# Design review: a minibinder for adenine phosphoribosyltransferase

The target was adenine phosphoribosyltransferase, a purine salvage enzyme, from an unclassified Crocinitomicaceae bacterium. The binder was a 74-residue minibinder.

Target sequence: MEDALKTAIQDVPDFPQAGVVFKDLSPVWANPNLRAKAVSAVAEWIQSTGSTPTAIAGIESRGFLMGISLADRLNVPFVALRKAGKLPGPTVSESYELEYGTAVLECQVGAFDSSDEVLIHDDVLATGGTAAAGAALVNRSGAQLWGFSFLMSLNVLNGSERLQAKCPAARFHSLLSV

Starting binder: MEAEIFVLKKPNGKYNVFFAEVNPDKDKKELLSPYAYPVGDDFDEEEKAKRFAEFVAKILRKKGYKVKIKYLKQ

Predicted starting complex, target first:
Amino acid sequence: MEDALKTAIQDVPDFPQAGVVFKDLSPVWANPNLRAKAVSAVAEWIQSTGSTPTAIAGIESRGFLMGISLADRLNVPFVALRKAGKLPGPTVSESYELEYGTAVLECQVGAFDSSDEVLIHDDVLATGGTAAAGAALVNRSGAQLWGFSFLMSLNVLNGSERLQAKCPAARFHSLLSV
Amino acid sequence: MEAEIFVLKKPNGKYNVFFAEVNPDKDKKELLSPYAYPVGDDFDEEEKAKRFAEFVAKILRKKGYKVKIKYLKQ
């Protein structure tokens, strides 16, 4: 799986400036065969743990893309975690304090209940701050955190170590680590 | 080791942050173009994007990177 993802990553030259090559994950979502294989790889990891999350939460907005595909594959609800002020109706909001400021995420009231065990999904794990905010939101909503799933982890930024320290019982998976 | 962090102001007035590692191939036979990855999206305020970029730089400098932060406008 990891080699297929690396091959599919699109090089976008001269972005964000001249002489730089941006690594674009869009082909993972655009290619239905590759997307299905990626979703199946996450599902196989989940099965290997001996446990199954009851819901998938995708972090805005790129976490929605494979997050909803994974929820469909597992036949469980998908819940959007969005920045403050973007969801209709009453929301649960969590302000999570980070070394560089505050992250705020919301979900709709009633999206989770106390029996839910939630897998949080995003495309890229960098510092882990947004994912930690998602975990705090899940807990504030009365649900339990099951774990995290990412397409790609940027190892040099220590996001996985930070999440494991903050959420030691949570399961962790990344399809690609760079 | 060298890295660049880009704080990009988008046309919609929001800010994205990218991380790029200069010379990612440790074989060092030739200089490779920096490869950029998205690390922070849609900050509403430049100051928040700056704080995030400085935090990323702090992590990298502790690992021995020389880090430049660049401010770009799209």

The target's site comprised a loop and strand spanning F15 to K23, a largely hydrophobic patch from M152 to L157, and a more polar region including R62, K83, E99, Y100 and T127.

Every structure and binding effect here was computed, and none was measured. Each step mutated the binder and was compared with the incumbent, the best design up to then.

## Step 1: E4→D, Y65→H, L72→F

Binder E4 grazed target Q17 and V20, Y65 rested on target V156, and L72 on target P16. The variant was predicted to lose much affinity and was dropped. D4 had no lasting partner, H65 hardly reached V156, and F72 moved to Q17. Weaker nonpolar contact at both ends of the site may have contributed.

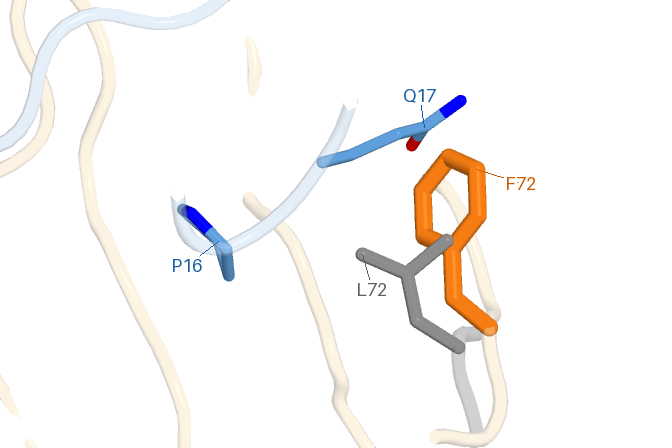
L72→F near target P16 and Q17, with the old side chain gray, the new one orange and target residues blue. Dashes in these pictures mark polar contacts in a single prediction; the text goes by what most predictions agree on, which may be fewer bonds.

## Step 2: S33→T, Y35→L, I59→D

Binder S33 brushed target G19 and V21, Y35 lay against target V21 and K23, and helix residue I59 met target L157 and R162. Taking on these mutations meant a predicted loss of binding. T33 and L35 made only glancing contacts, and the pose shifted. D59 formed a salt bridge with R162 and a hydrogen bond to N158, apparently too little to offset the lost packing.

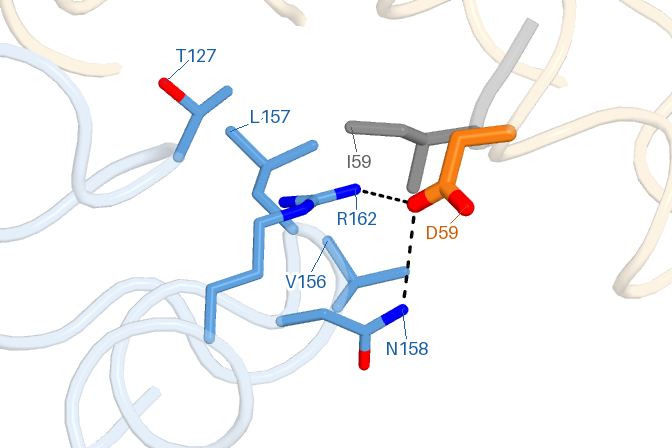
I59→D near target L157, N158 and R162.

## Step 3: F6→D

F6, on the binder's first strand, covered target P16, Q17 and V20. Grafting in aspartate loosened the modelled grip. D6 only skimmed P16 and Q17, although binder E4 gained a hydrogen bond to Q17. A short, charged side chain probably could not replace the ring's broad nonpolar face.

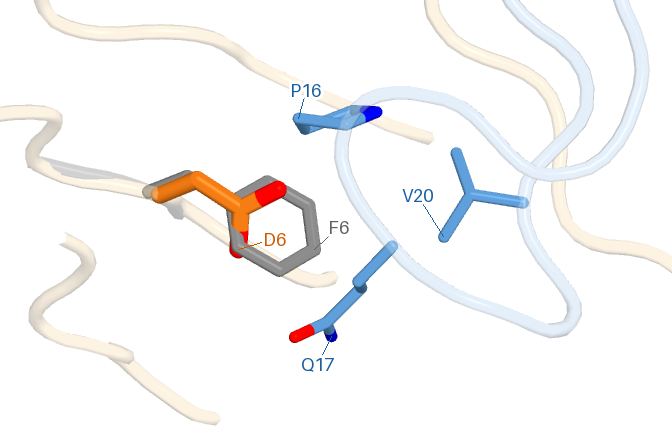
F6→D near target P16, Q17 and V20.

## Step 4: F6→T

Threonine next replaced the same ring over the target's P16 loop. Predicted affinity went sharply down. T6 scarcely reached Q17, the pose shifted, and binder L8 and P34 lost their respective holds on target F15 and V21. Despite new contacts elsewhere, this suggested that F6 helped seat the sheet.

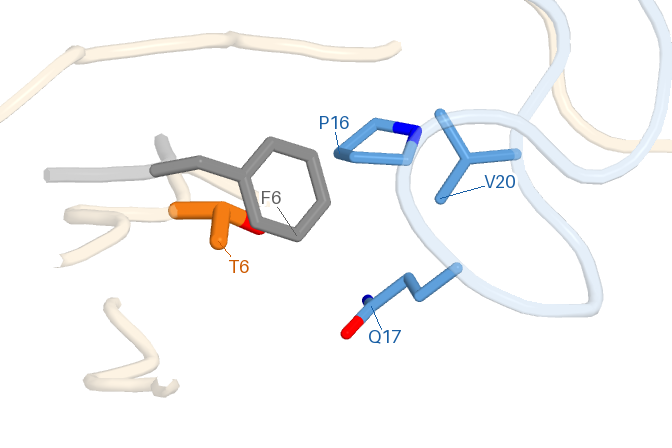
F6→T near target P16, Q17 and V20.

## Step 5: F52→R

Binder helix residue F52 leaned on target Y100 and T127. The arginine variant was predicted to lose affinity. R52 kept both partners, hydrogen-bonded to T127 and formed a salt bridge with target E99, while binder D41 lost its backbone hydrogen bond to target K83. Stripping water from the charge may have cost more than the new bonds repaid.

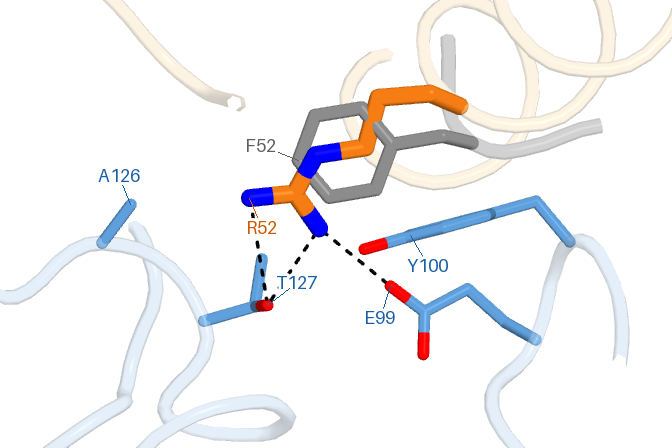
F52→R near target E99, Y100 and T127.

## Step 6: L8→Q, Y37→F, L60→I

Binder L8 touched target F15, Y37 sat among target K23, M152, L154 and V178, and L60 met target V156 and L157. Together the mutations brought a large predicted loss of binding. F37 retained its partners, but Q8 only grazed the target loop and I60 lost V156. Thinner hydrophobic packing was a plausible cause, though no mutation was isolated.

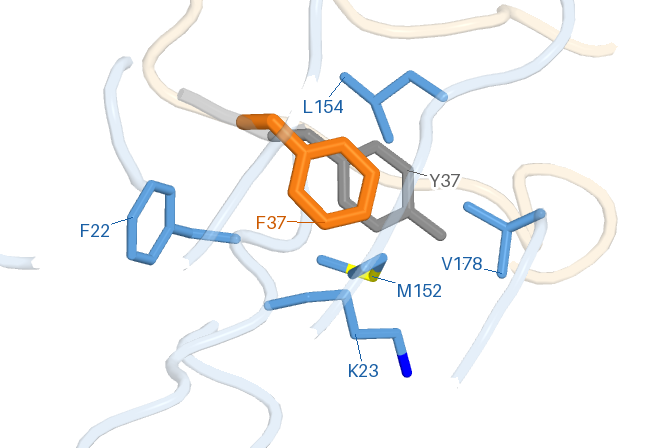
Y37→F near target K23, M152, L154 and V178.

## Step 7: D41→Q, F52→W, K63→R

Binder D41 formed a salt bridge with target R62, F52 met target Y100 and T127, and K63 hydrogen-bonded to target N158 and the V156 backbone. This set greatly loosened the modelled grip. R63 added a bond to the target's N155 backbone, but Q41 reduced the salt bridge to a hydrogen bond and W52 made little contact. The lost charge pair and a poorly fitting indole were both suspects.

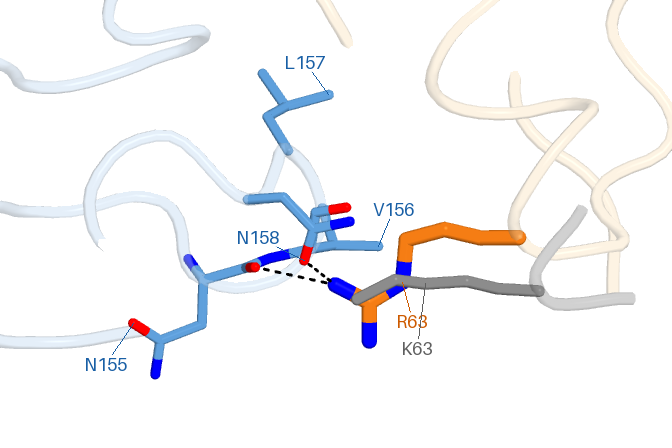
K63→R near target N155, V156 and N158.

## Step 8: F55→W

F55, on the binder's helix, touched target E99, Y100, T127 and R162. Predicted affinity stayed about level, so the incumbent stood. W55 kept only E99 and Y100; its larger ring perhaps made up for the narrower reach.

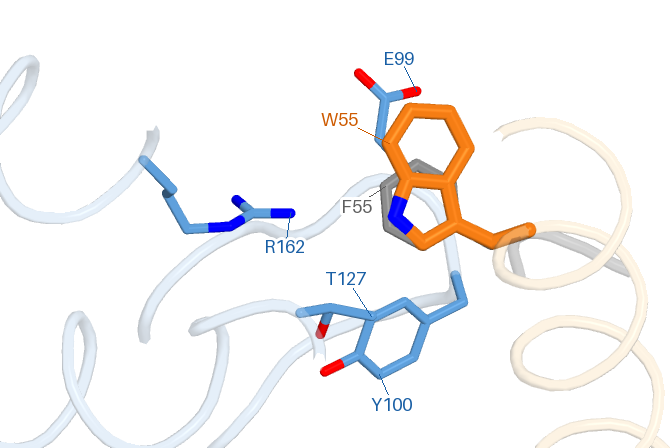
F55→W near target E99, Y100, T127 and R162.

## Step 9: D41→E, F43→A, F55→M

Binder D41 paired with target R62, F43 had no lasting target partner, and F55 spanned target E99, Y100, T127 and R162. The variant was expected to lose affinity. E41 preserved the salt bridge and A43 remained out of contact, while M55 lost E99 and R162. Reduced coverage at 55 or lost internal support at 43 could have been responsible.

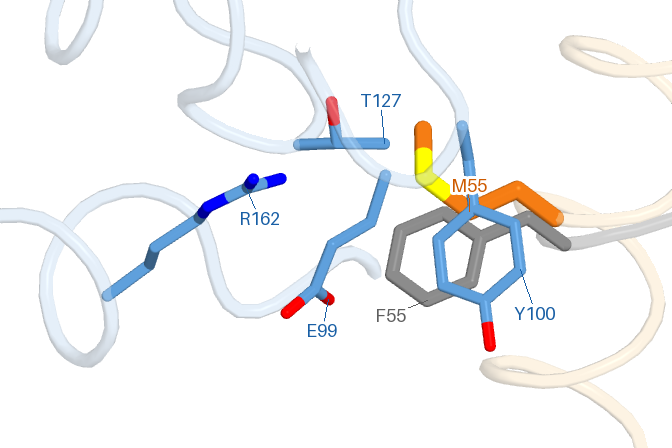
F55→M near target E99, Y100, T127 and R162.

## Step 10: F19→M

F19, on the binder's second strand, rested against target V156. Methionine there improved predicted binding, and the variant became the incumbent. M19 reached both V156 and L157, and binder V39 also gained L157. The flexible chain probably followed this aliphatic surface better than a rigid ring.

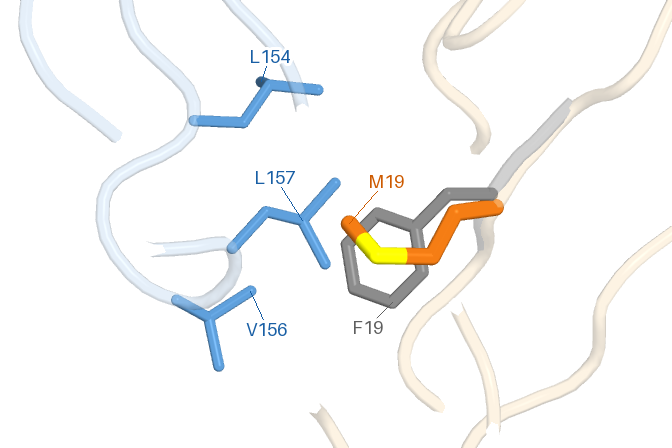
F19→M near target L154, V156 and L157.

## Step 11: F6→D, V39→A, F52→V

Binder F6 covered the target's P16 loop, V39 met target A126 and L157, and F52 met target Y100 and T127. Grafting on the trio weakened the modelled grip severely. D6 lost steady contact, A39 only brushed A126, and V52 kept just Y100. F6→D had been unfavorable alone, and the other truncations may have compounded it.

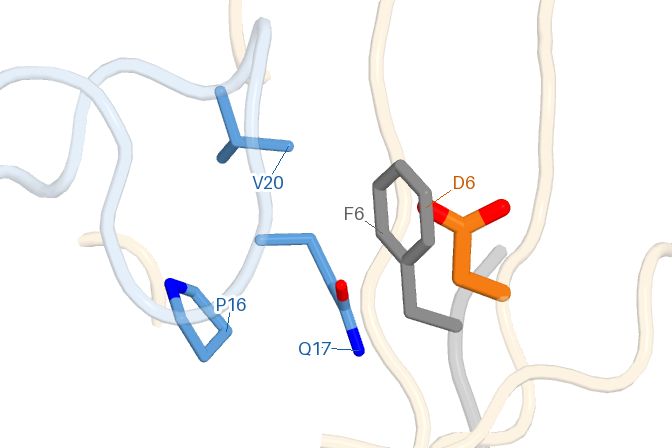
F6→D near target P16, Q17 and V20.

## Step 12: R51→N

Binder helix residue R51 lay against target Y100. The affinity prediction came out essentially flat, and the mutation was not kept. N51 hardly touched Y100, suggesting that the arginine's contact had contributed little.

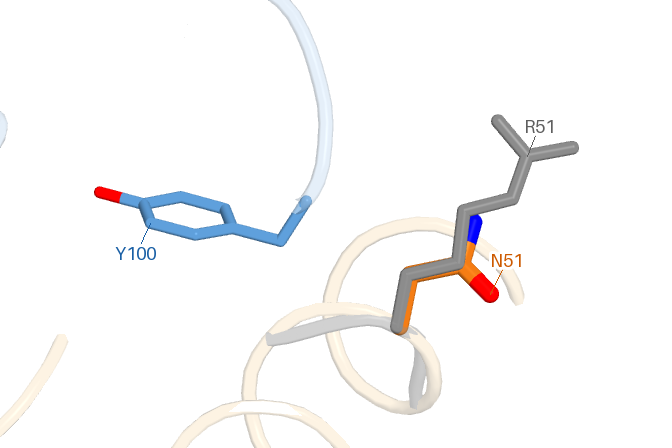
R51→N near target Y100.

## Step 13: Y35→Q, R51→K, I59→F

Binder Y35 met target V21 and K23, R51 met target Y100, and I59 met target L157. The variant was predicted to roughly match the incumbent, which stayed. Q35 hydrogen-bonded to K23 and F59 reached L157 and N158, while K51 only grazed Y100 and binder V56 lost L157. Gains and losses may have cancelled.

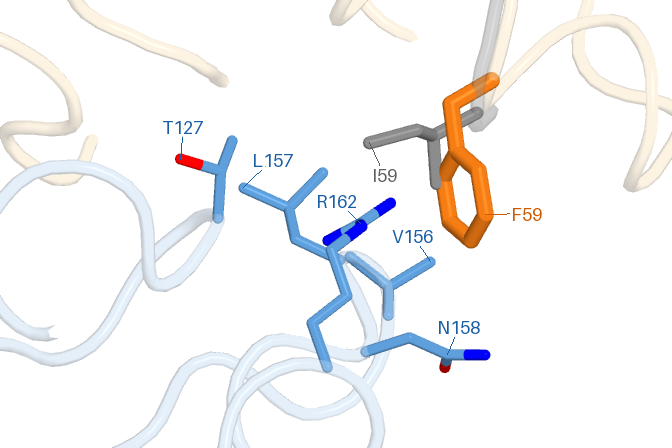
I59→F near target L157 and N158.

## Step 14: F6→N

Asparagine replaced the binder ring lying over target P16, Q17 and V20. The result was a large predicted loss of binding. N6 had no stable partner, and binder L8 slid from target F15 to P16. With neutral replacements also faring poorly, missing hydrophobic bulk seemed a better explanation than charge.

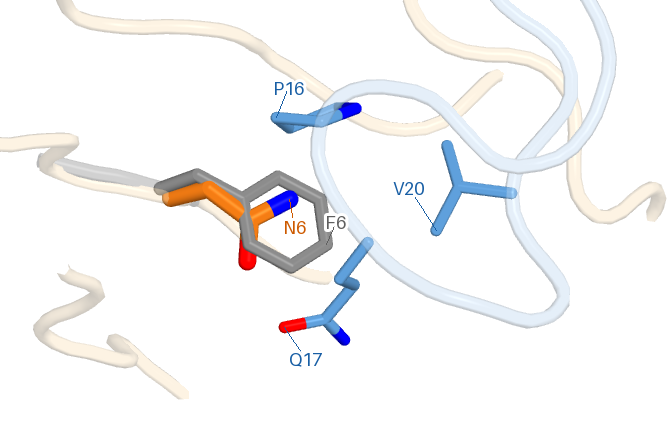
F6→N near target P16, Q17 and V20.

## Step 15: L31→D, R51→N, F52→L

Binder loop residue L31 had no steady target contact, R51 touched target Y100, and F52 touched target Y100 and T127. The combination tightened the modelled grip and joined M19 in a new incumbent. D31 stayed off the target, N51 and L52 both met Y100, and binder F55 regained target R162, though V39 lost L157. R51→N alone had been neutral, pointing to the other mutations or their combined effect, but the contacts did not settle the cause.

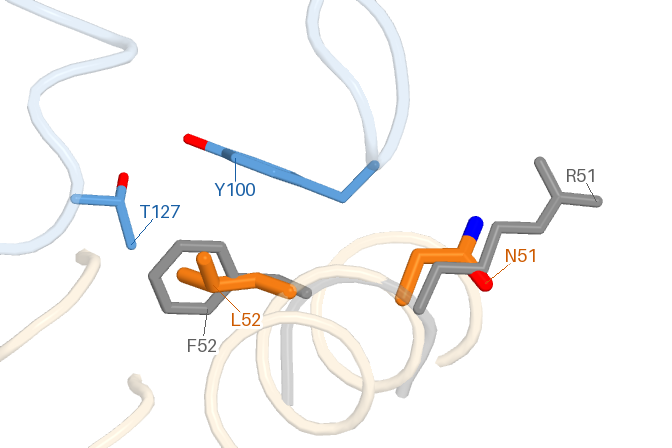
F52→L and R51→N near target Y100 and T127.

## Step 16: L32→V

Binder loop residue L32 made no lasting contact with the target. Predicted affinity held about steady, and the incumbent remained. V32 was equally detached, which probably explained the indifference.

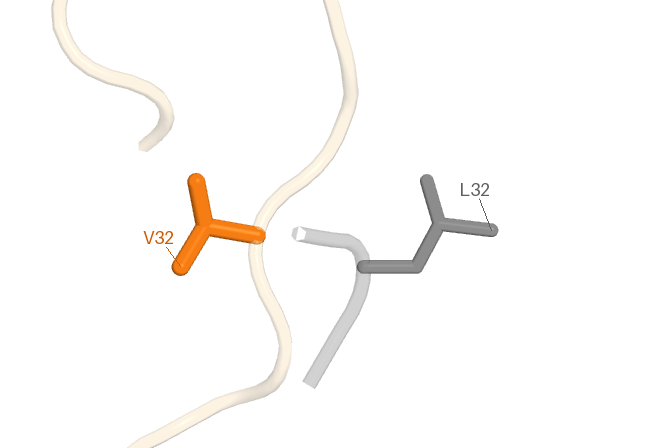
L32→V, with no target residue close enough to be drawn.

## Step 17: S33→P

Binder loop residue S33 skimmed target G19 and V21. The proline variant was expected to bind about as well as the incumbent and was not adopted. P33 settled against V21, apparently too peripheral a gain to matter.

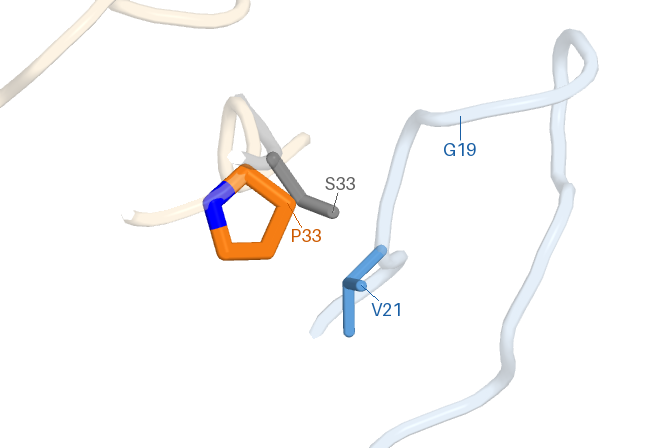
S33→P near target G19 and V21.

## Step 18: Y37→E, P38→N, V56→S

Binder Y37 sat among target K23, M152, L154 and V178, P38 touched target F22, and V56 touched target L157. These mutations produced a large predicted loss of binding and were discarded. E37 lost K23 and V178 and lay beside V124, M152 and L154; N38 kept F22, and S56 only brushed T127 and L157. A carboxylate in such nonpolar surroundings was probably costly, though it was not tested alone.

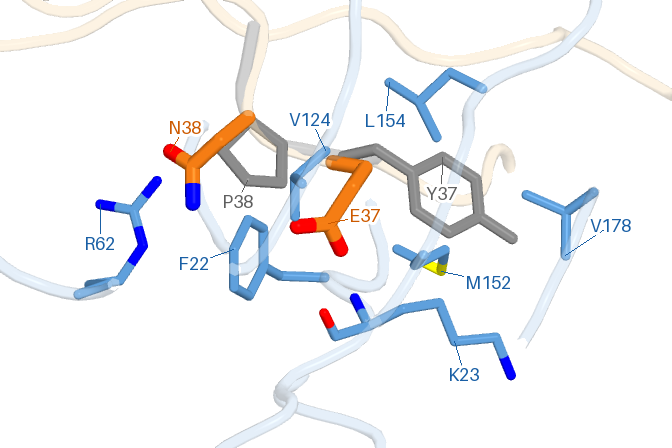
Y37→E and P38→N near target F22, K23, V124, M152, L154 and V178.

## The resulting design

The best design came from step 15 and carried F19→M, L31→D, R51→N and F52→L. It was predicted to bind better than the start, with a confidently modelled interface.

Final binder: MEAEIFVLKKPNGKYNVFMAEVNPDKDKKEDLSPYAYPVGDDFDEEEKAKNLAEFVAKILRKKGYKVKIKYLKQ

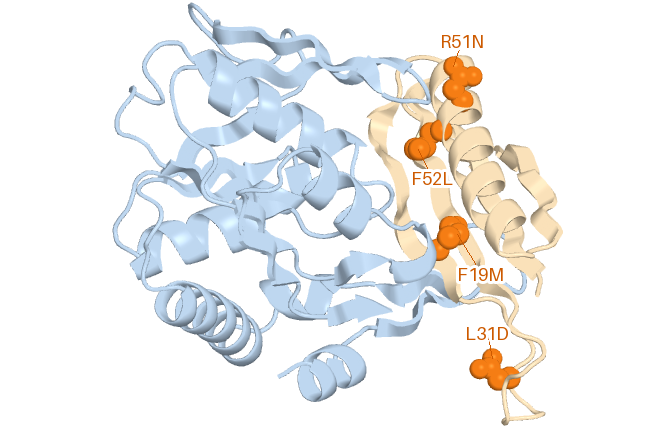
The final complex, with the target pale blue, the binder pale orange and side chains that differ from the start as orange spheres.

## What the predictions favored

The models favored a binder that paired its backbone, through P34 and A36, with target V21 and K23, and flanked that pairing with hydrophobic side chains. The clearest preference was phenylalanine at binder position 6 over the target's P16 loop, with L8 and F18 alongside. Methionine suited position 19, joining binder V56, I59 and L60 around target V156 and L157.

Leucine at 52 and an aromatic ring at 55 fitted near target Y100, although leucine appeared only in combination. Combined mutations also tentatively supported keeping binder Y37 against target M152 and L154, and an acid at 41 opposite target R62. Binder positions 32, 33 and 51 tolerated change.

The predictions argued against small polar residues at position 6 and against trading nonpolar packing for charge. New salt bridges from binder 52 or 59 both came with weaker predicted binding.